The target was a IIA subunit of a sugar-transporting phosphotransferase system from Lactobacillaceae. The site lay across several helices and the C-terminal tail, and the binder was a nanobody of 118 residues.

Target sequence: MTKIVIITHGYLAEGLKESLEFILGKQQNLMAIPAYTKKYPEIKSVLDEIITKGDDVLFATDVFGGSVNNEIMARLKNNPQIRLVCGVNLPFLIQLFNSLLSVGLDPAIGEAMKAAKNGIKNCRDLSRSKGESFDSF

Starting nanobody: QVQLQESGGGLVQAGGSLRLSCAASGTKLIILEFGWYRQAPGKERELVAGISVINTTNYADSVKSRFTISRDNAKNTVYLQMNSLKPEDTAVYYCAANVRLYSDFEYWGQGTQVTVSS

Computed backbone of the complex, before any changes:
């Protein structure tokens, strides 16, 4: 079973997990790690614990070039079962979890990245074509 | 893949009511949005109503206050309650569904005929 780990500076990870589960319901394979907080004052040991279990894992992080991202980047070479995507948002997670019901992890990440980028909209500039969903208003 | 099956269409006198249903099957995928469209002979398909997975709804102006969209997530089914029907509501009604954000509706039913006699 593929594991999805949201890990961020501070409590953003928990907020993203809560909002995703509000929309899609509870996800058994979803973990939130609020890095550098009281519960997780450092991340190296928790990362190594997750990685050594050997499951396929996607780490979804906040910012490229940040310390969270860099610790996981350092582990990619020797751990081909892990994936890392940074700069994630709620559209990324919604699409990821729905896509994982029908495709493997790598195609699901591709679909989720498209949703993430398209989900940041300047709503003053929106236009509508025939056949678009109502939510595109 | 997702299969959509409409039911509940038929012939009704003006001022009457019908309730359309559309069941989604064939997948574990979560339907992020359902929509109802209609198409009268010789006309373009037009949007009637939509509903999100969290029950946010939208309606075309021509059906507002007369039609109500709802969904039952446990049955994976969407409904259209049509009240105060007019001859102008005569059309084939299509169910549509999305499993992807920010795309056109991906899955469509075969349609069910609604005929409103004067």
């Amino acid at each position: 079973m593929t594991k999805i780990v949201i890990i961020t500076h501070g409590y953003l990870a928990e907020g993203l997990k809560e909002s995703l589960e509000f929309i899609l319901g509870k996800q058994q394979n979803l973990m939130a790690i609020p890095a550098y907080t009281k519960k997780y004052p450092e991340i190296k040991s928790v990362l190594d614990e997750i990685i050594t279990k050997g499951d396929d894992v996607l780490f979804a992080t906040d910012v490229f070039g940040g310390s969270v991202n860099n610790e996981i980047m350092a582990r990619l070479k020797n751990n081909p079962q892990i994936r890392l995507v940074c700069g994630v948002n709620l559209p990324f997670l919604i699409q990821l979890f729905n896509s994982l019901l029908s495709v493997g992890l790598d195609p699901a990440i591709g679909e989720a990245m498209k949703a993430a980028k398209n989900g940041i909209k300047n709503c003053r500039d929106l236009s509508r074509s025939k056949g678009e969903s109502f939510d595109s208003f | 893949q997702v299969q959509l099956q409409e039911s509940g269409g038929g012939l009704v006198q003006a001022g009457g009511s019908l309730r359309l249903s559309c069941a989604a099957s064939g997948t574990k995928l979560i339907i992020l949005e359902f929509g109802w469209y209609r198409q009268a002979p010789g006309k373009e398909r037009e949007l009637v109503a939509g509903i999100s997975v969290i029950n946010t709804t939208n309606y075309a102006d021509s059906v507002k206050s007369r039609f109500t969209i709802s969904r039952d997530n446990a049955k994976n089914t969407v409904y259209l309650q049509m009240n105060s029907l007019k001859p102008e509501d005569t059309a084939v009604y299509y169910c549509a569904a999305n499993v992807r954000l920010y795309s056109d509706f991906e899955y469509w039913g075969q349609g069910t005929q609604v005929t409103v006699s004067s």

All structures and effects described here came from computation, and none was measured by experiment. Numbering runs sequentially along each chain, without an antibody scheme. Mutations always refer to the nanobody, and each variant was built on and compared with the best design so far.

The first variant, L29W+Y102W, left computed binding about level and was not kept. In CDR1, Trp29 added target Ser99 to the leucine's contacts with Asn98 and Ser102. In CDR3, Tyr102 had lain against target Pro91, Ala115, Asn118, Gly119 and Lys121, whereas tryptophan met only Lys114. A gain and a loss may have cancelled.

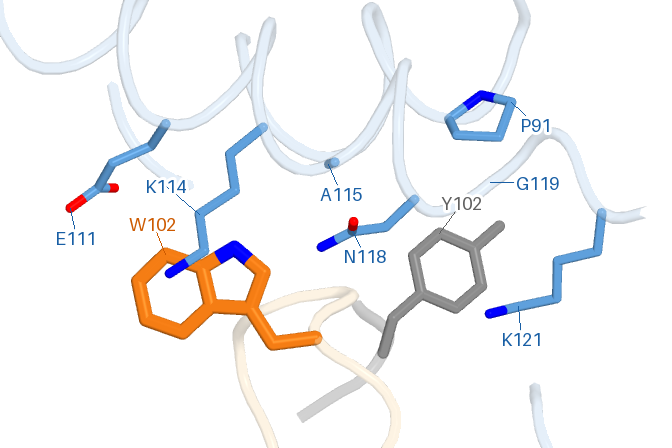
Y102W is shown with the old side chain gray, the new one orange and target residues, including Pro91, Lys114 and Asn118, blue. The close-ups each come from a single predicted structure, whose polar contacts are dashed; the description keeps to bonds found in a majority of the models.

With L29K+I54P+D104N, computed binding went down. Lys29 formed a salt bridge with target Glu111 but let go of Asn98, while Pro54 in CDR2 still touched target Ile23. Asn104 removed a negative charge near target Glu132 but lost its packing on Gly131. The better-matched charges were apparently not enough.

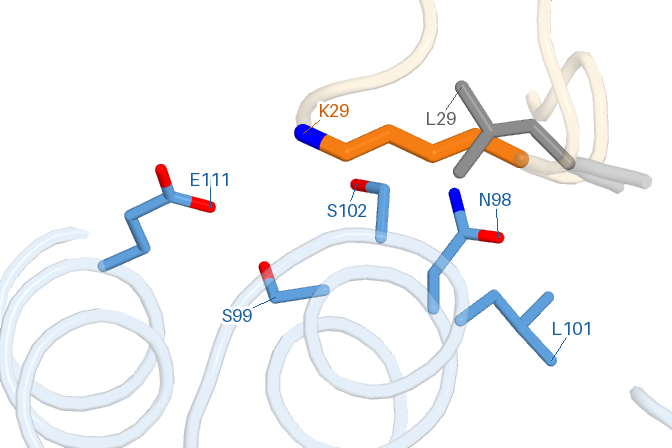
L29K is shown with target Asn98, Ser102 and Glu111.

V99L+Y102N was computed to be strongly unfavorable. No reliable pose emerged, so there were no new contacts to inspect. In CDR3, the backbone of Val99 had hydrogen-bonded to target Asn98, and Tyr102 had covered a broad patch that a small, polar asparagine would probably struggle to fill.

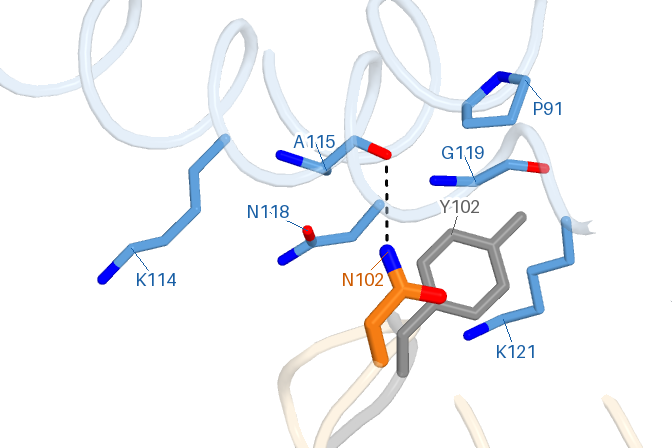
Y102N is shown with target Pro91, Ala115 and Asn118.

Computed binding also fell with I30S+R100K. Lys100 preserved the arginine's contact with target Gln95 and its salt bridge to Glu111. Ser30 kept the backbone hydrogen bond to target Asn98 but lost the isoleucine's packing against target Leu24 and Leu101. Putting a small polar group beside those leucines was a plausible cost.

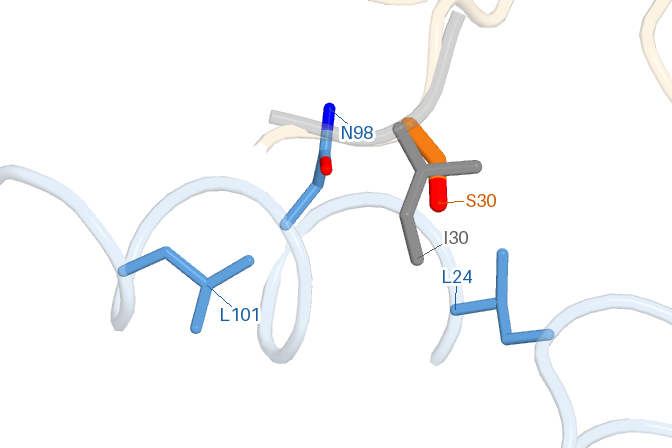
I30S is shown with target Leu24, Asn98 and Leu101.

K28L+E33K+L101H sent computed binding sharply down, and the complex could not be modelled with confidence. Lys28 had only grazed the target, but Glu33 had hydrogen-bonded to target Ser133 and the Phe134 backbone. The nanobody's Leu101 had rested on target Pro91, Ile94 and Ala115. Either the charge reversal or a polar ring on that nonpolar patch could have been responsible.

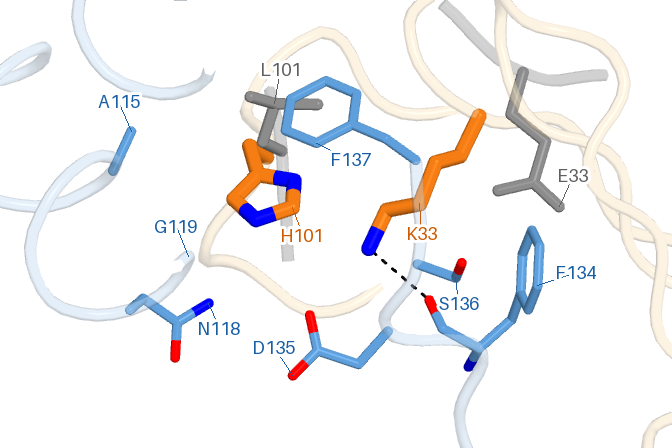
L101H+E33K is shown with target Ala115, Phe134 and Asp135.

For L29R+N58R, computed binding went up, and this became the best design so far. Arg29 retained the leucine's contact with target Asn98, hydrogen-bonded to Ser99 and Ser102, and formed a salt bridge with Glu111. Lysine had made that bridge too, so arginine's extra hydrogen bonds may have mattered. In CDR2, Arg58 lay against target Phe134 as asparagine had, and nearby Thr56 gained contacts with the tail. Neither mutation was tested alone.

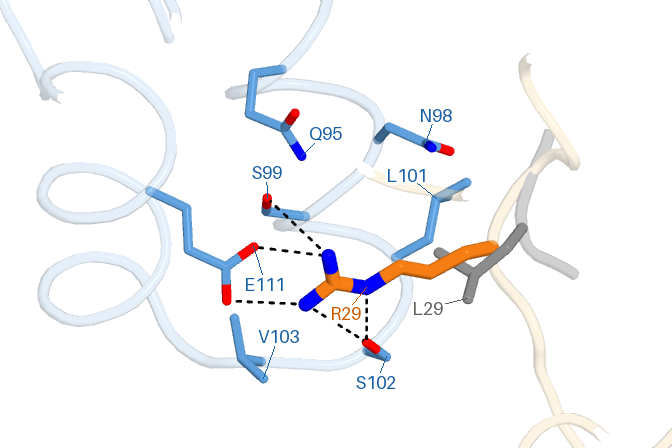
L29R is shown with target Asn98, Ser99, Ser102 and Glu111.

V53D+R58L+F105L was computed to be unfavorable. Val53 had packed against target Phe137, while aspartate only skimmed that residue, Ile23 and Leu24, all poor partners for a charge. Leu58 still touched target Phe134, and Leu105 gained contacts with Gly131 and Phe134, but these apparently did not compensate.

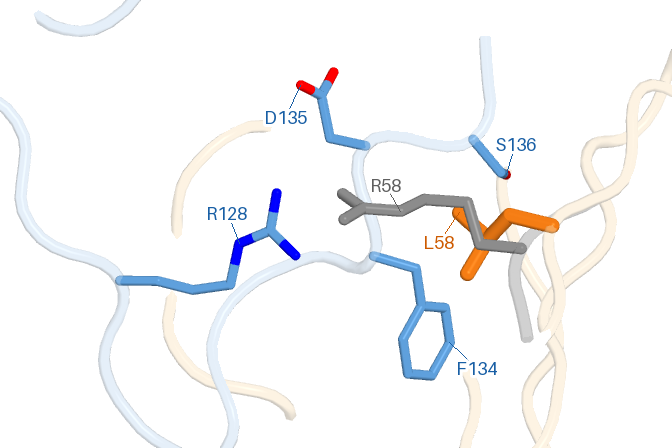
R58L is shown with target Phe134 and Ser136.

T56M+L101Y lowered computed binding and shifted the pose. Thr56 had touched target Ser136 and hydrogen-bonded to the Phe137 backbone, whereas methionine hardly reached the tail. Tyr101 kept the leucine's contacts with target Pro91, Ile94 and Ala115, but its neighbor Tyr102 lost Pro91 and Gly119. The larger ring may have displaced the loop.

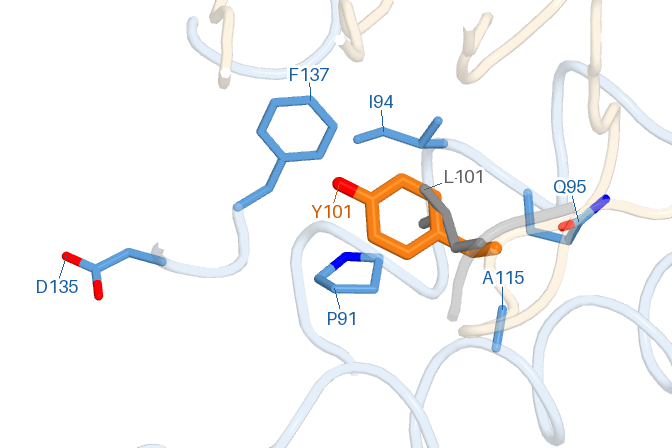
L101Y is shown with target Pro91, Ile94 and Ala115.

A large drop in computed binding followed N98L+L101G+D104G. Nanobody positions 98 and 104 made no lasting contact before or after. Gly101 still hydrogen-bonded through its backbone to target Gln95, but all the leucine's nonpolar packing vanished. That loss was the likeliest cause, although two glycines could also have loosened CDR3.

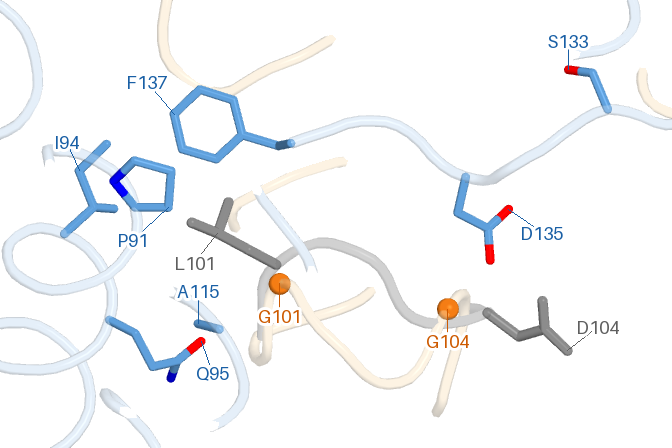
L101G+D104G is shown with target Pro91, Ile94, Ala115 and Asp135.

K28T+V53I+D104P was computed to be roughly neutral and was set aside. Thr28 replaced the lysine's packing on target Leu101 with a hydrogen bond to its backbone. Ile53 touched target Ile23 where valine had touched Phe137, and Pro104 merely brushed Asp135. Contacts were mostly exchanged rather than added.

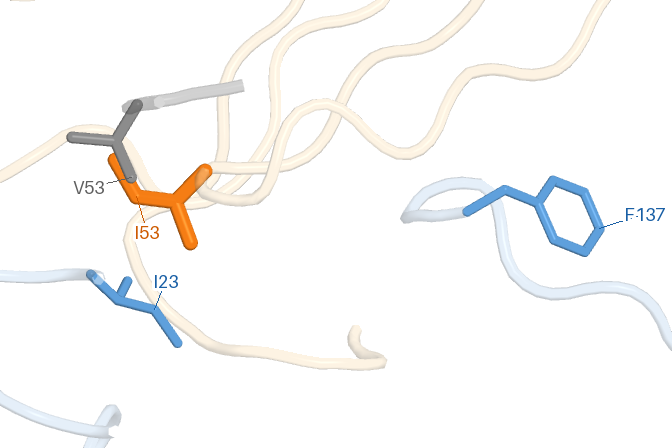
V53I is shown with target Ile23 and Phe137.

With G50S+V53P+Y102E, computed binding went down and the pose moved. Position 50 stayed clear of the target, and Pro53 lost the valine's contact with Phe137. Glu102 abandoned nearly all of the tyrosine's patch, only grazing target Asn118. A carboxylate was probably a poor substitute for a ring that had lain near both Pro91 and the acidic Asp135.

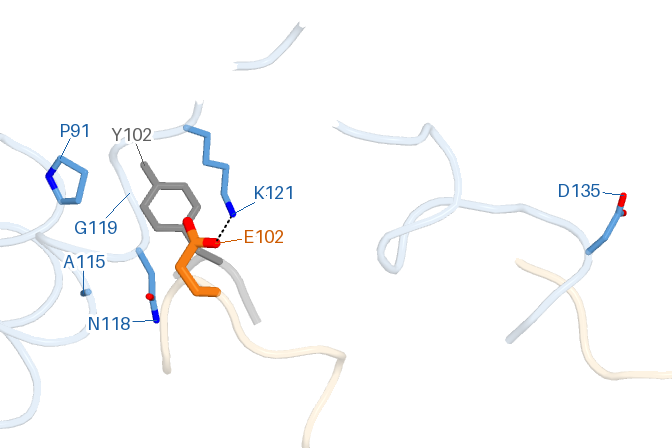
Y102E is shown with target Pro91, Asn118 and Asp135.

V99D+R100F made little difference to computed binding and was not carried forward. Asp99 kept the valine's backbone hydrogen bonds to target Gln95 and Asn98. Phe100 gave up the salt bridge to target Glu111 but spread over Gln95, Glu111, Lys114 and Ala115, suggesting that packing could stand in for charge there.

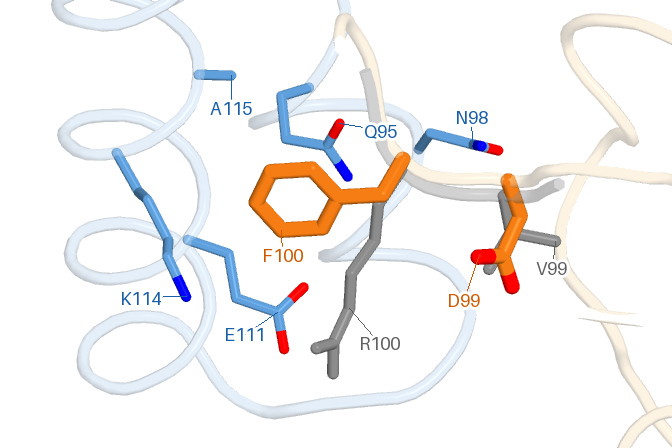
R100F+V99D is shown with target Gln95, Asn98, Glu111 and Ala115.

Y102S+S103L was computed to be unfavorable. Serine left the tyrosine's patch around target Pro91, Ala115 and Gly119 uncovered. Leu103, replacing a residue with no stable contact, made only glancing ones with target Lys121 and the tail. Bulk next door apparently did not make up for the missing ring.

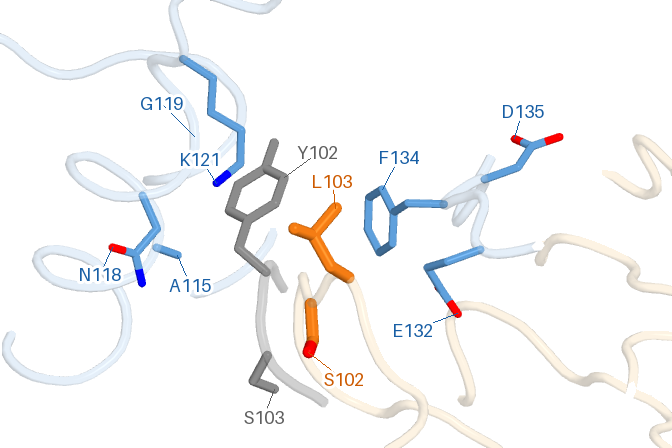
Y102S+S103L is shown with target Ala115, Gly119, Lys121 and Phe134.

Computed binding fell steeply with L32K+L101I+F105A, which yielded no trustworthy pose. Leu32 had packed on target Asn98, and at the start on Ile94, so lysine may have brought a charge too near nonpolar surface. Isoleucine changed the branching at position 101, which had faced target Pro91, Ile94 and Ala115. Phe105 had no steady contact in the best design so far. The cause could not be singled out.

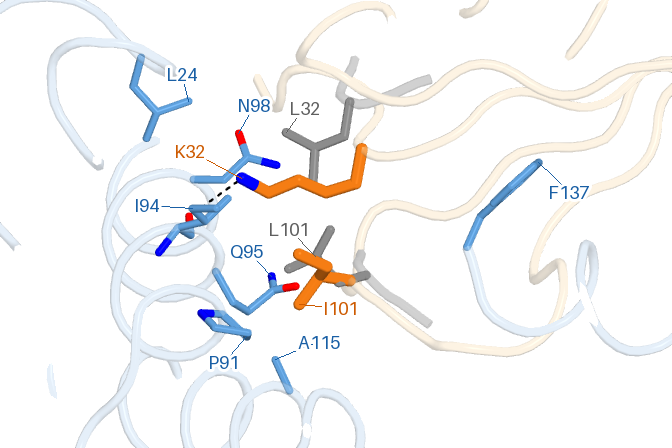
L101I+L32K is shown with target Pro91, Ile94, Asn98 and Ala115.

I30V+L32M+E33S left computed binding essentially unchanged despite a shifted pose, and was not adopted. Val30 kept the backbone hydrogen bond to target Asn98 but lost contact with target Leu101. Met32 added target Ile94, and Ser33 touched Phe134 as glutamate had. Thus neither Ile30 nor Glu33 seemed indispensable.

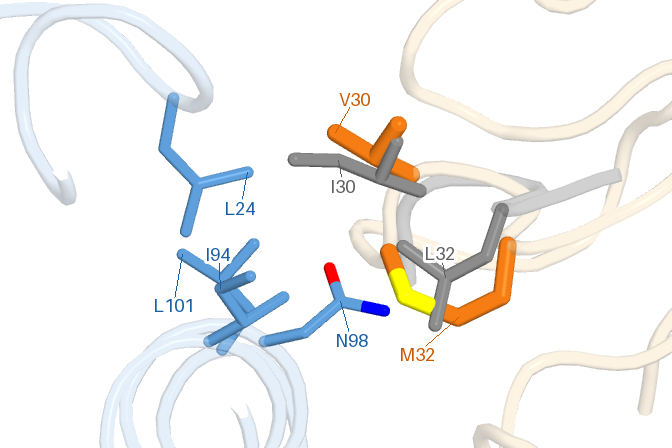
L32M+I30V is shown with target Ile94, Asn98 and Leu101.

S52N+N98S+D104P was computed to be favorable and became the best design so far. In CDR2, Asn52 traded the serine's hydrogen bond to the target Ser136 backbone for packing on Phe134. The nanobody's Ser98, like the asparagine before it, made no steady contact, and Pro104 only skimmed the tail. In the framework, Arg45 gained a salt bridge and Tyr37 a contact with target Glu132, while Leu47 met Phe137. Those same contacts had appeared in the preceding, neutral variant, so they did not explain the gain by themselves.

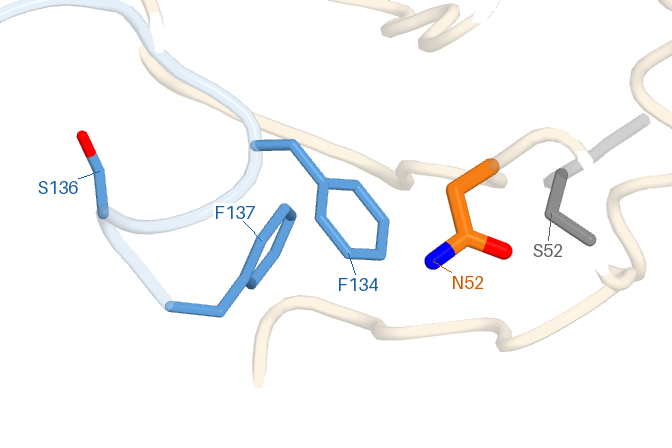
S52N is shown with target Phe134, Ser136 and Phe137.

With V53I+V99T, computed binding went up again, and both mutations were kept. Ile53 offered a larger nonpolar side chain to target Ile23, which valine had already touched. Thr99 held the backbone hydrogen bond to target Gln95 and restored the one to Asn98, while Leu32 regained target Ile94. V53I had earlier appeared in a neutral variant, so the benefit may have come from threonine or depended on the surrounding mutations.

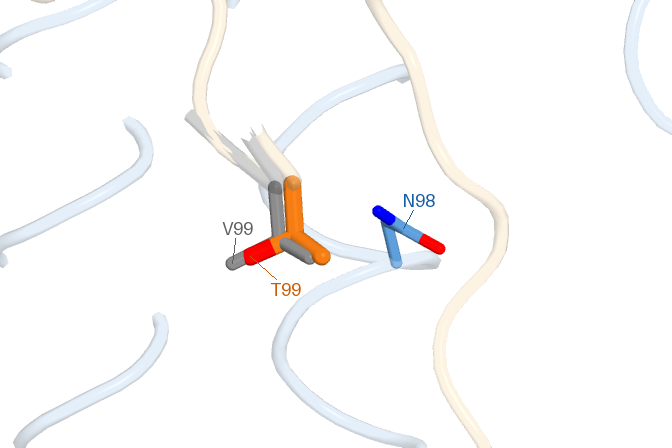
V99T is shown with target Asn98.

That variant was the overall best. It carried L29R+S52N+V53I+N58R+N98S+V99T+D104P, with a confidently modelled interface and computed binding far above that of the starting nanobody.

Final nanobody: QVQLQESGGGLVQAGGSLRLSCAASGTKRIILEFGWYRQAPGKERELVAGINIINTTRYADSVKSRFTISRDNAKNTVYLQMNSLKPEDTAVYYCAASTRLYSPFEYWGQGTQVTVSS

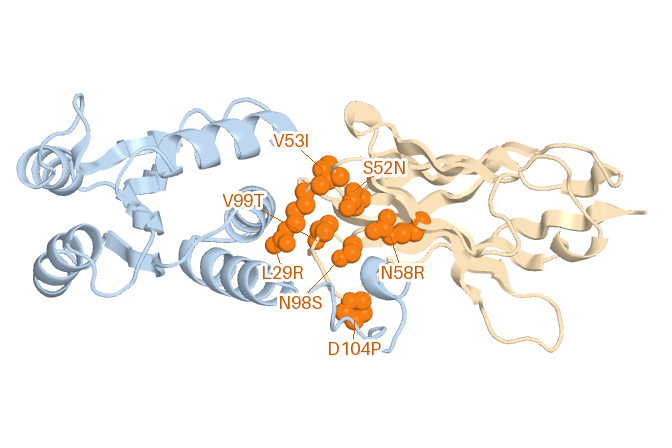
The final complex is shown with the target pale blue, the nanobody pale orange and the side chains that differ from the start as orange spheres.

What, then, did this target want from a binder? The predictions favored a CDR3 with leucine at 101 against target Pro91, Ile94 and Ala115, and an aromatic ring at 102, where tyrosine covered the patch extending to Asn118 and Gly119. Backbone groups at nanobody positions 30, 99 and 101 hydrogen-bonded to target Asn98 and Gln95, with threonine the preferred choice at 99. Arginines at 29 and 100 paired with target Glu111, although phenylalanine was tolerated at 100.

Around that core, the predictions favored nonpolar side chains at 30 and 32, and isoleucines at 53 and 54 against target Ile23. The target's tail was held by Asn52, Arg58 and Phe105 around its Phe134, and by framework Arg45 at its Glu132, though these contacts varied between models.

The predictions argued against replacing the nanobody's Leu101, putting small or acidic residues at 102, serine at 30, aspartate or proline at 53, or lysine at 32 or 33. Because every variant combined mutations, these were inferences about individual positions, firmest at 101 and 102, where several substitutions pointed the same way.